Q: The target is ABC-three component system middle component 6 from Methanobrevibacter: MILPNKFLEEKDSLLYVGALLLDKLDVPSSVSELWNQVNDNKSVNNYERFIITLDMLYVLNLIELKNDKIRRINNDS

The starting binder is a nanobody: DVQLVESGGGLVQPGGSLRLSCAASESLVNIKNIAWYRQGPGEQRELVAVILQGDLIAYADSVKGRFTISRDNAKNMVYLLMSNLRPEDTAVYYCNRLRKRPWGQGTQVTVSS

Predicted starting complex, target first:
Amino acid sequence: MILPNKFLEEKDSLLYVGALLLDKLDVPSSVSELWNQVNDNKSVNNYERFIITLDMLYVLNLIELKNDKIRRINNDS
Amino acid sequence: DVQLVESGGGLVQPGGSLRLSCAASESLVNIKNIAWYRQGPGEQRELVAVILQGDLIAYADSVKGRFTISRDNAKNMVYLLMSNLRPEDTAVYYCNRLRKRPWGQGTQVTVSS
């Protein structure tokens, strides 16, 4: 099976952006606080990609939302 | 605590290759998110390559096609194979669990100009 090239290219890019966002979550942050930290980063680009990346991280069980704060899920147990 | 120790750096000519190693003090089976960072002179540390959840791999645009991250759980090692090296790749390279302290000593890579 040959996957669509567009999907493969966007998935890899969003994974990199996801890792950048995880780097910023040493301390739990609101969505707006996190956006303010990354909104001038060219890899993040725009708010829509930022939100899609957060959705991806949530589906991958890499972040959680609690009390309006985004936090990293620690998978090192 | 898990310790990550970098090695394999050195002096290399442009176009050359190096393989960096990241040795873990405990089993990598439970350490799912590992990344390589680098810090050039006077610069901030930057993310270079990452393995998320043990198998999802991504790279910074500046190194795509030249660097390959991999892991060997049996040996508790993560590797960064760097090829077609350029002077701008000169930096101290670190492996880490996504900016968790403490950072290791790093390993110096110098690409002669």
């Amino acid at each position: 099976m040959i996957l669509p090239n567009k999907f493969l290219e966007e998935k890899d890019s969003l994974l990199y952006v996801g890792a950048l966002l995880l780097d910023k979550l040493d301390v739990p942050s609101s969505v707006s606080e996190l956006w303010n930290q990354v909104n001038d980063n060219k890899s993040v680009n725009n708010y829509e990609r930022f939100i899609i990346t957060l959705d991806m991280l949530y589906v991958l069980n890499l972040i959680e939302l609690k009390n309006d704060k985004i936090r990293r899920i620690n998978n090192d147990s | 605590d898990v310790q990550l120790v970098e090695s394999g750096g050195g002096l290399v000519q442009p176009g050359g290759s190096l393989r960096l190693s990241c040795a873990a003090s405990e089993s990598l089976v439970n350490i799912k998110n590992i990344a390589w960072y680098r810090q050039g002179p006077g610069e901030q540390r930057e993310l270079v390559a990452v393995i998320l959840q043990g198998d999802l791999i991504a790279y910074a645009d500046s190194v795509k096609g030249r660097f390959t991250i991999s892991r060997d759980n049996a040996k508790n090692m993560v590797y960064l194979l760097m090829s077609n090296l350029r002077p701008e790749d000169t930096a101290v390279y670190y492996c880490n669990r996504l900016r968790k302290r403490p950072w290791g000593q790093g390993t110096q890579v110098t690409v002669s100009s």

How does it sit?

A: Every structure and binding outcome here is a computational estimate, not a measurement. Numbering is sequential along each chain, not an antibody scheme.

The binder's framework Leu47 and CDR2 residues Val50 and Leu56 cover a hydrophobic, helical patch formed by target Leu15, Tyr16, Ala19, Leu20 and Leu60. Framework Tyr37 hydrogen-bonds to target Asp23, while CDR3 makes salt bridges to target Asp23 and Asp76.

Q: The first trial gives the binder threonine in place of Asn30, methionine in place of Ile31 and serine in place of Val50. The originals respectively contact target Ser77, graze Asp76 and rest on Ala19. Does the grip weaken or strengthen?

A: It is predicted to weaken greatly, with no reliable placement on the target. Serine may suit the hydrophobic patch poorly, but the mutations cannot be separated.

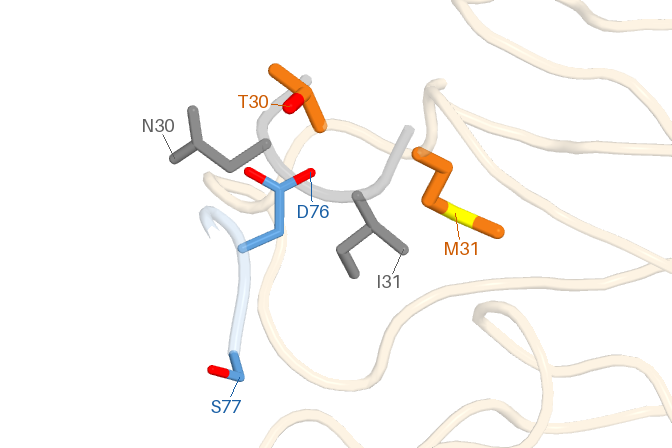
Threonine in place of Asn30 and methionine in place of Ile31, with old side chains gray, new ones orange and target Asp76 and Ser77 blue. Throughout, dashed lines are the polar contacts of just the one model drawn; the text goes by what most predictions agree on, which may be fewer bonds.

Q: Is aspartate in place of Asn30, the CDR1 residue against target Ser77, deleterious?

A: Yes, severely so in the prediction, and no convincing pose emerges. Repulsion from target Asp76 is one possible cause.

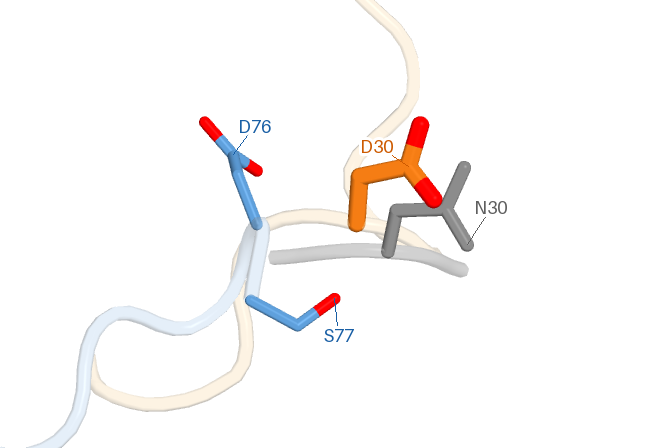
Aspartate in place of Asn30, with target Asp76 and Ser77.

Q: Rate leucine in place of Val50, which rests on target Ala19.

A: Most likely very harmful to modelled binding. The pose becomes uncertain, perhaps because leucine needs more room against the helix.

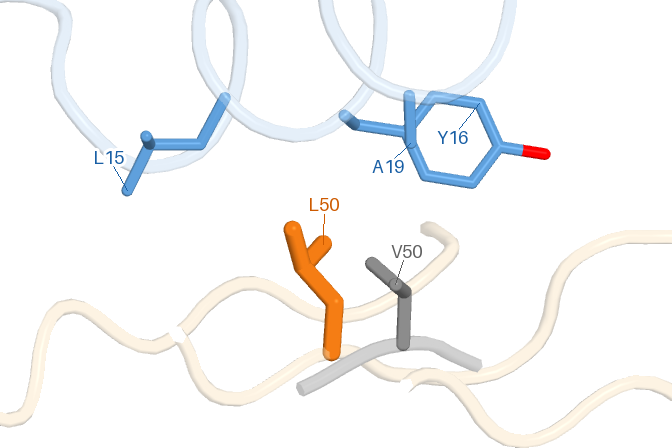
Leucine in place of Val50, with target Leu15, Tyr16 and Ala19.

Q: Take threonine in place of Asn30, proline in place of Ala58 and phenylalanine in place of Tyr59. Asn30 meets target Ser77; in CDR2, Ala58 lies against target Leu15 and Tyr16, and Tyr59 brushes the latter. Worth synthesizing for tighter binding?

A: Probably not; predicted binding looks unchanged. Thr30 has no consistent contact, while Pro58 and Phe59 keep their predecessors' contacts. The starting design remains the current lead.

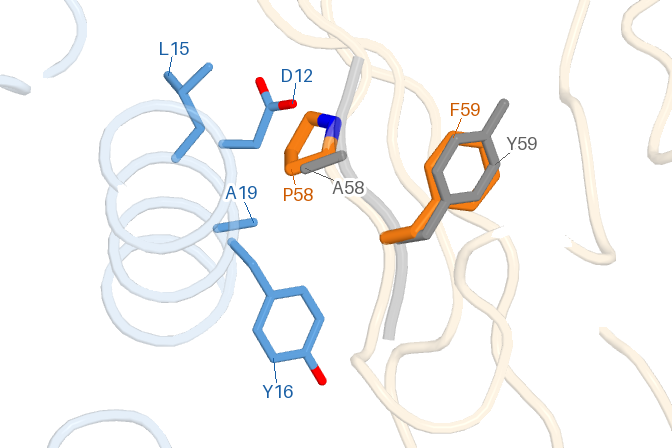
Proline in place of Ala58 and phenylalanine in place of Tyr59, with target Leu15 and Tyr16.

Q: Does tyrosine in place of Asn30, beside target Ser77, make the binder less effective?

A: Yes, it is predicted to bind less well. The ring may be too bulky, though there is no dependable pose to check.

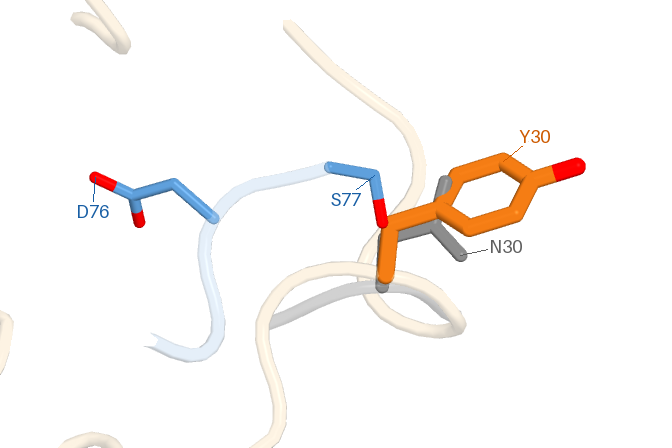
Tyrosine in place of Asn30, with target Asp76 and Ser77.

Q: In CDR3, Leu98 leans on target Leu22 and makes a backbone hydrogen bond to target Arg72. Does glycine in place of Leu98 weaken or strengthen the grip?

A: It strengthens the predicted grip and becomes the current lead. Gly98 only grazes target Asp23, but binder Arg99 gains a backbone hydrogen bond to that aspartate, and binder Lys100 reaches target Asp26. Glycine's flexibility may let the loop settle differently.

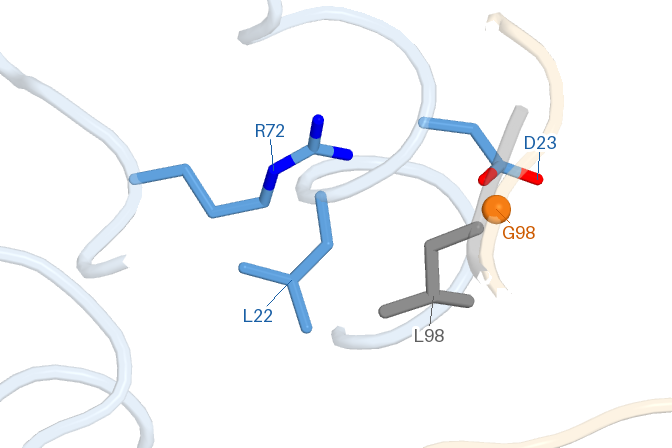
Glycine in place of Leu98, with target Leu22, Asp23 and Arg72.

Q: Next come aspartate in place of Asn30, threonine in place of Ile57 and tyrosine in place of Arg99. Asn30 now grazes target Asn75, Ile57 skims target Asp12 and Leu15, and Arg99 holds target Asp23. Is this deleterious?

A: Yes, computed binding falls. Asp30 gains a backbone hydrogen bond to target Asn75, but Tyr99 touches target Asp23 without one. Losing positive charge beside acidic residues may contribute.

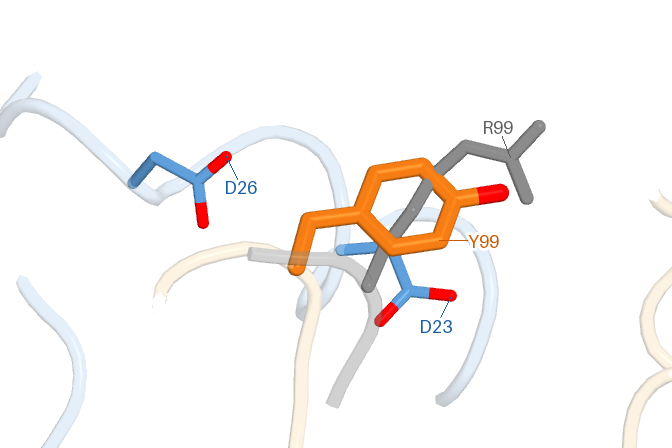
Tyrosine in place of Arg99, with target Asp23 and Asp26.

Q: Rate glycine in place of Leu52, tryptophan in place of Arg97 and glutamine in place of Arg101. Leu52 contacts target Leu22, and both arginines form salt bridges with target Asp76.

A: Very harmful, the prediction suggests, with no trustworthy pose. Removing a hydrophobic contact and those charge pairs together probably costs too much.

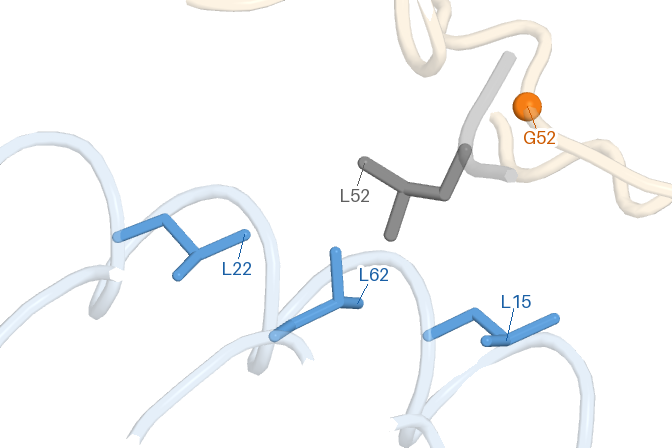
Glycine in place of Leu52, overlaid on the earlier design's pose, with target Leu15, Leu22 and Leu62.

Q: Is arginine in place of Lys100, which lies against target Asp26, worth synthesizing?

A: No, it is expected to bind far worse. No clear pose emerges, and since the charge is preserved, the loss goes unexplained.

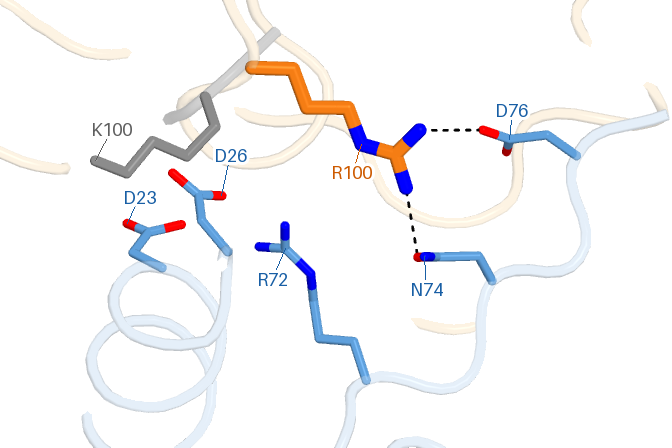
Arginine in place of Lys100, with target Asp23, Asp26, Arg72 and Asp76.

Q: Does valine in place of Leu56, which contacts target Leu15 and Leu60, make the binder less effective?

A: Yes, much less in the model, and its placement becomes uncertain. Shorter, beta-branched valine may fail to span both target leucines.

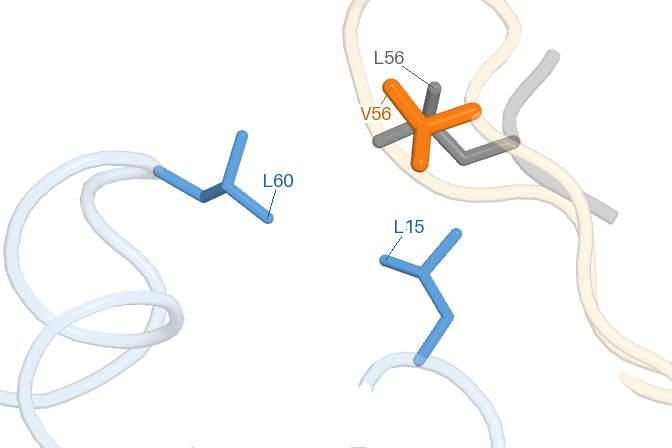
Valine in place of Leu56, with target Leu15 and Leu60.

Q: Consider proline in place of Ile57, glycine in place of Ala58 and arginine in place of Tyr59. Ala58 rests on target Leu15 and Tyr16, while its neighbors only brush that area and target Asp12. Weaker or stronger grip?

A: Stronger, by prediction, and all three join the current lead. Arg59 makes a salt bridge and a backbone hydrogen bond to target Asp12, while Pro57 and Gly58 touch lightly. Binder Leu52 also reaches target Leu62. The charge pair plausibly helps, though this trial does not isolate it.

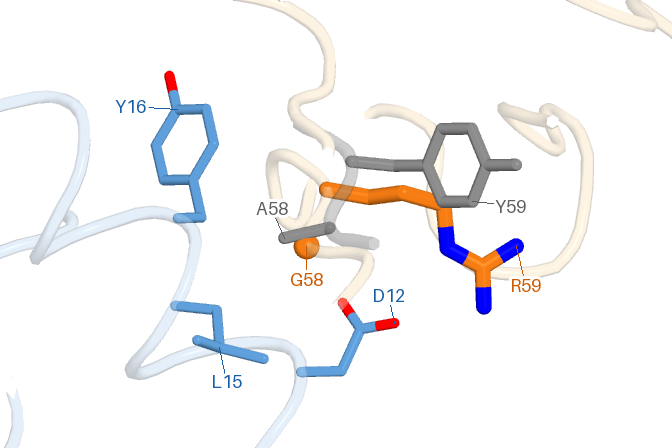
Glycine in place of Ala58 and arginine in place of Tyr59, with target Asp12, Leu15 and Tyr16.

Q: Now take glutamine in place of Asn33, phenylalanine in place of Leu52 and arginine in place of Lys100. Asn33 grazes target Leu62, Leu52 presses against it, and Lys100 meets target Asp26. Deleterious?

A: No, it is predicted to be advantageous, and all three carry forward. Phe52 spans target Leu15, Ala19, Leu22 and Leu62, while Gln33 and Arg100 make only glancing contacts. Binder Gly98 gains a backbone hydrogen bond to target Arg72, though binder Gln53 loses its bond to target Leu60. The ring may fill the hydrophobic patch better. Arg100 was damaging alone, so its effect apparently depends on context.

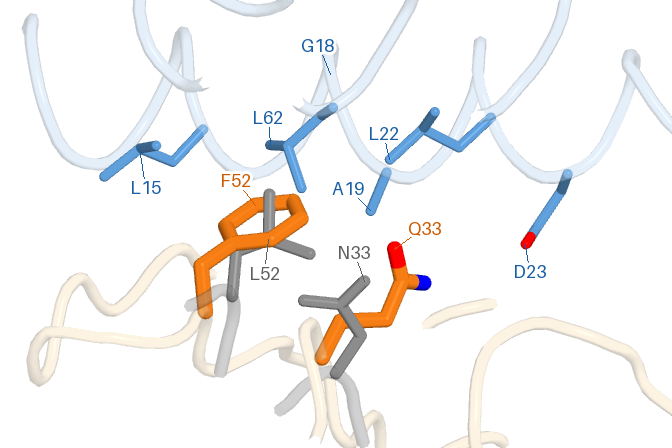
Phenylalanine in place of Leu52 and glutamine in place of Asn33, with target Leu15, Ala19, Leu22, Asp23 and Leu62.

Q: Rate leucine in place of Val50 on this lead, where valine still sits on target Ala19.

A: Most likely harmful to predicted binding. Leu50 reaches target Tyr16 as well as Ala19, but the added contact may come with crowding.

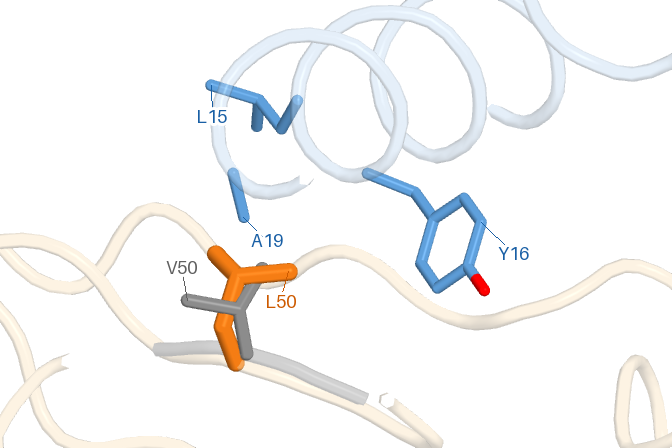
Leucine in place of Val50, with target Leu15, Tyr16 and Ala19.

Q: Is aspartate in place of Gly58, which skims target Asp12, Leu15 and Tyr16, worth synthesizing?

A: No, expected binding is far worse, without a credible pose. A carboxylate probably suits neither the hydrophobic surface nor target Asp12.

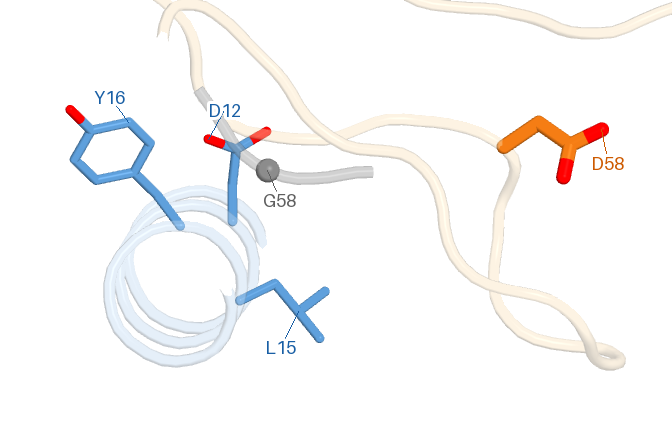
Aspartate in place of Gly58, overlaid on the earlier design's pose, with target Asp12, Leu15 and Tyr16.

Q: Consider isoleucine in place of Lys32, tyrosine in place of Phe52 and lysine in place of Pro57. Lys32 hydrogen-bonds to target Asn61's backbone and contacts target Leu62, Ile73 and Asn75. Phe52 covers the hydrophobic patch, and Pro57 brushes target Asp12 and Leu15. Less effective?

A: Yes, modelled binding drops sharply. Ile32 and Lys57 touch only faintly. Tyr52 hydrogen-bonds to the target backbone at Leu15 and Ala19 but loses target Leu22. Burying a hydroxyl and giving up Lys32's contacts could both be costly.

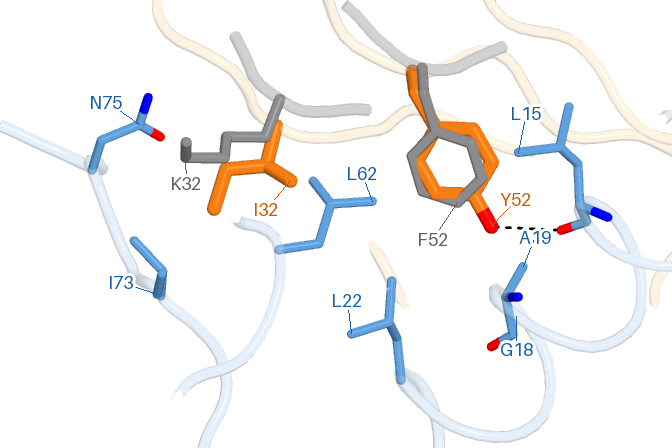
Tyrosine in place of Phe52 and isoleucine in place of Lys32, with target Leu15, Ala19, Leu22, Leu62 and Ile73.

Q: Does glutamine in place of Arg100, which just grazes target Asp76, weaken or strengthen the grip?

A: Neither; the predicted grip is essentially unchanged, and the current lead keeps arginine. Gln100 merely brushes target Asp26 and Arg72, suggesting this side chain contributes little here.

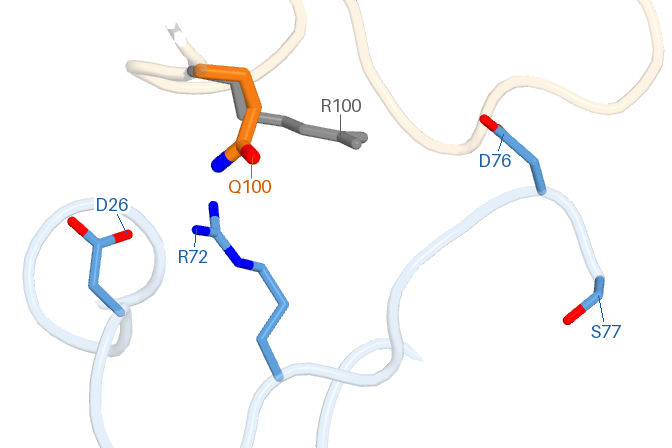
Glutamine in place of Arg100, with target Asp26, Arg72 and Asp76.

Q: Take methionine in place of Arg59, leucine in place of Arg97 and glutamate in place of Gly98. The originals bond with target Asp12, Asp76 and Arg72, respectively. Is that deleterious?

A: Yes, predicted binding declines. Both salt bridges vanish, and Glu98 hydrogen-bonds to target Asn75 instead. Binder Arg99 also approaches the like-charged target Arg72. Poorer charge matching is the likely reason.

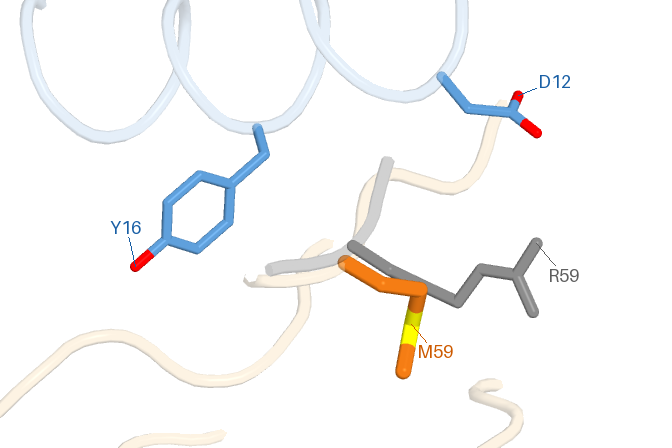
Methionine in place of Arg59, with target Asp12 and Tyr16.

Q: Rate glycine in place of Ile31, isoleucine in place of Leu56 and threonine in place of Arg100. Ile31 and Arg100 graze target Asp76, while Leu56 spans target Leu15 and Leu60.

A: Most likely very harmful to computed binding. Gly31 skims target Asn75 and Thr100 meets target Asp26, but Ile56 misses target Leu60, and binder Gly98 loses its bond to target Arg72. As with valine, beta-branching at position 56 may contribute.

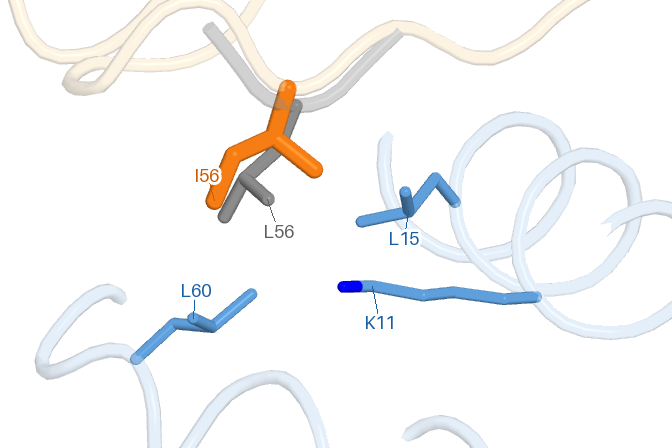
Isoleucine in place of Leu56, with target Lys11, Leu15 and Leu60.

Q: Which design is best overall?

A: The one from the twelfth trial, predicted to bind far better than the start. It carries Gln33, Phe52, Pro57, Gly58, Arg59, Gly98 and Arg100: DVQLVESGGGLVQPGGSLRLSCAASESLVNIKQIAWYRQGPGEQRELVAVIFQGDLPGRADSVKGRFTISRDNAKNMVYLLMSNLRPEDTAVYYCNRGRRRPWGQGTQVTVSS

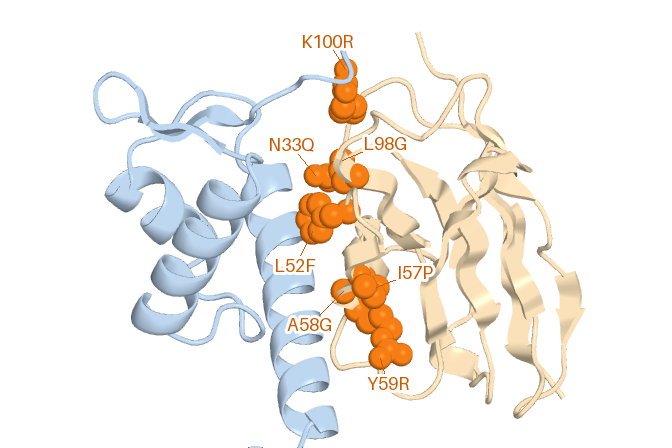
The whole final complex, with the target pale blue, the binder pale orange and side chains differing from the start as orange spheres.

Q: What does this target want from a binder?

A: The predictions favor closely fitted hydrophobic side chains over its helical patch: binder Leu47, Val50, Phe52 and Leu56. Around them, they favor positive charges facing acids, with binder Arg59, Arg97 and Arg99 pairing with target Asp12, Asp76 and Asp23. Binder Lys32, Tyr37 and Lys64 add hydrogen bonds. Flexible Gly98 is the only gain traced to a single mutation; the others came in groups.

The predictions argue against enlarging binder Val50, shortening or beta-branching Leu56, placing aspartate at binder positions 30 or 58, and combinations that remove the salt-bridging arginines.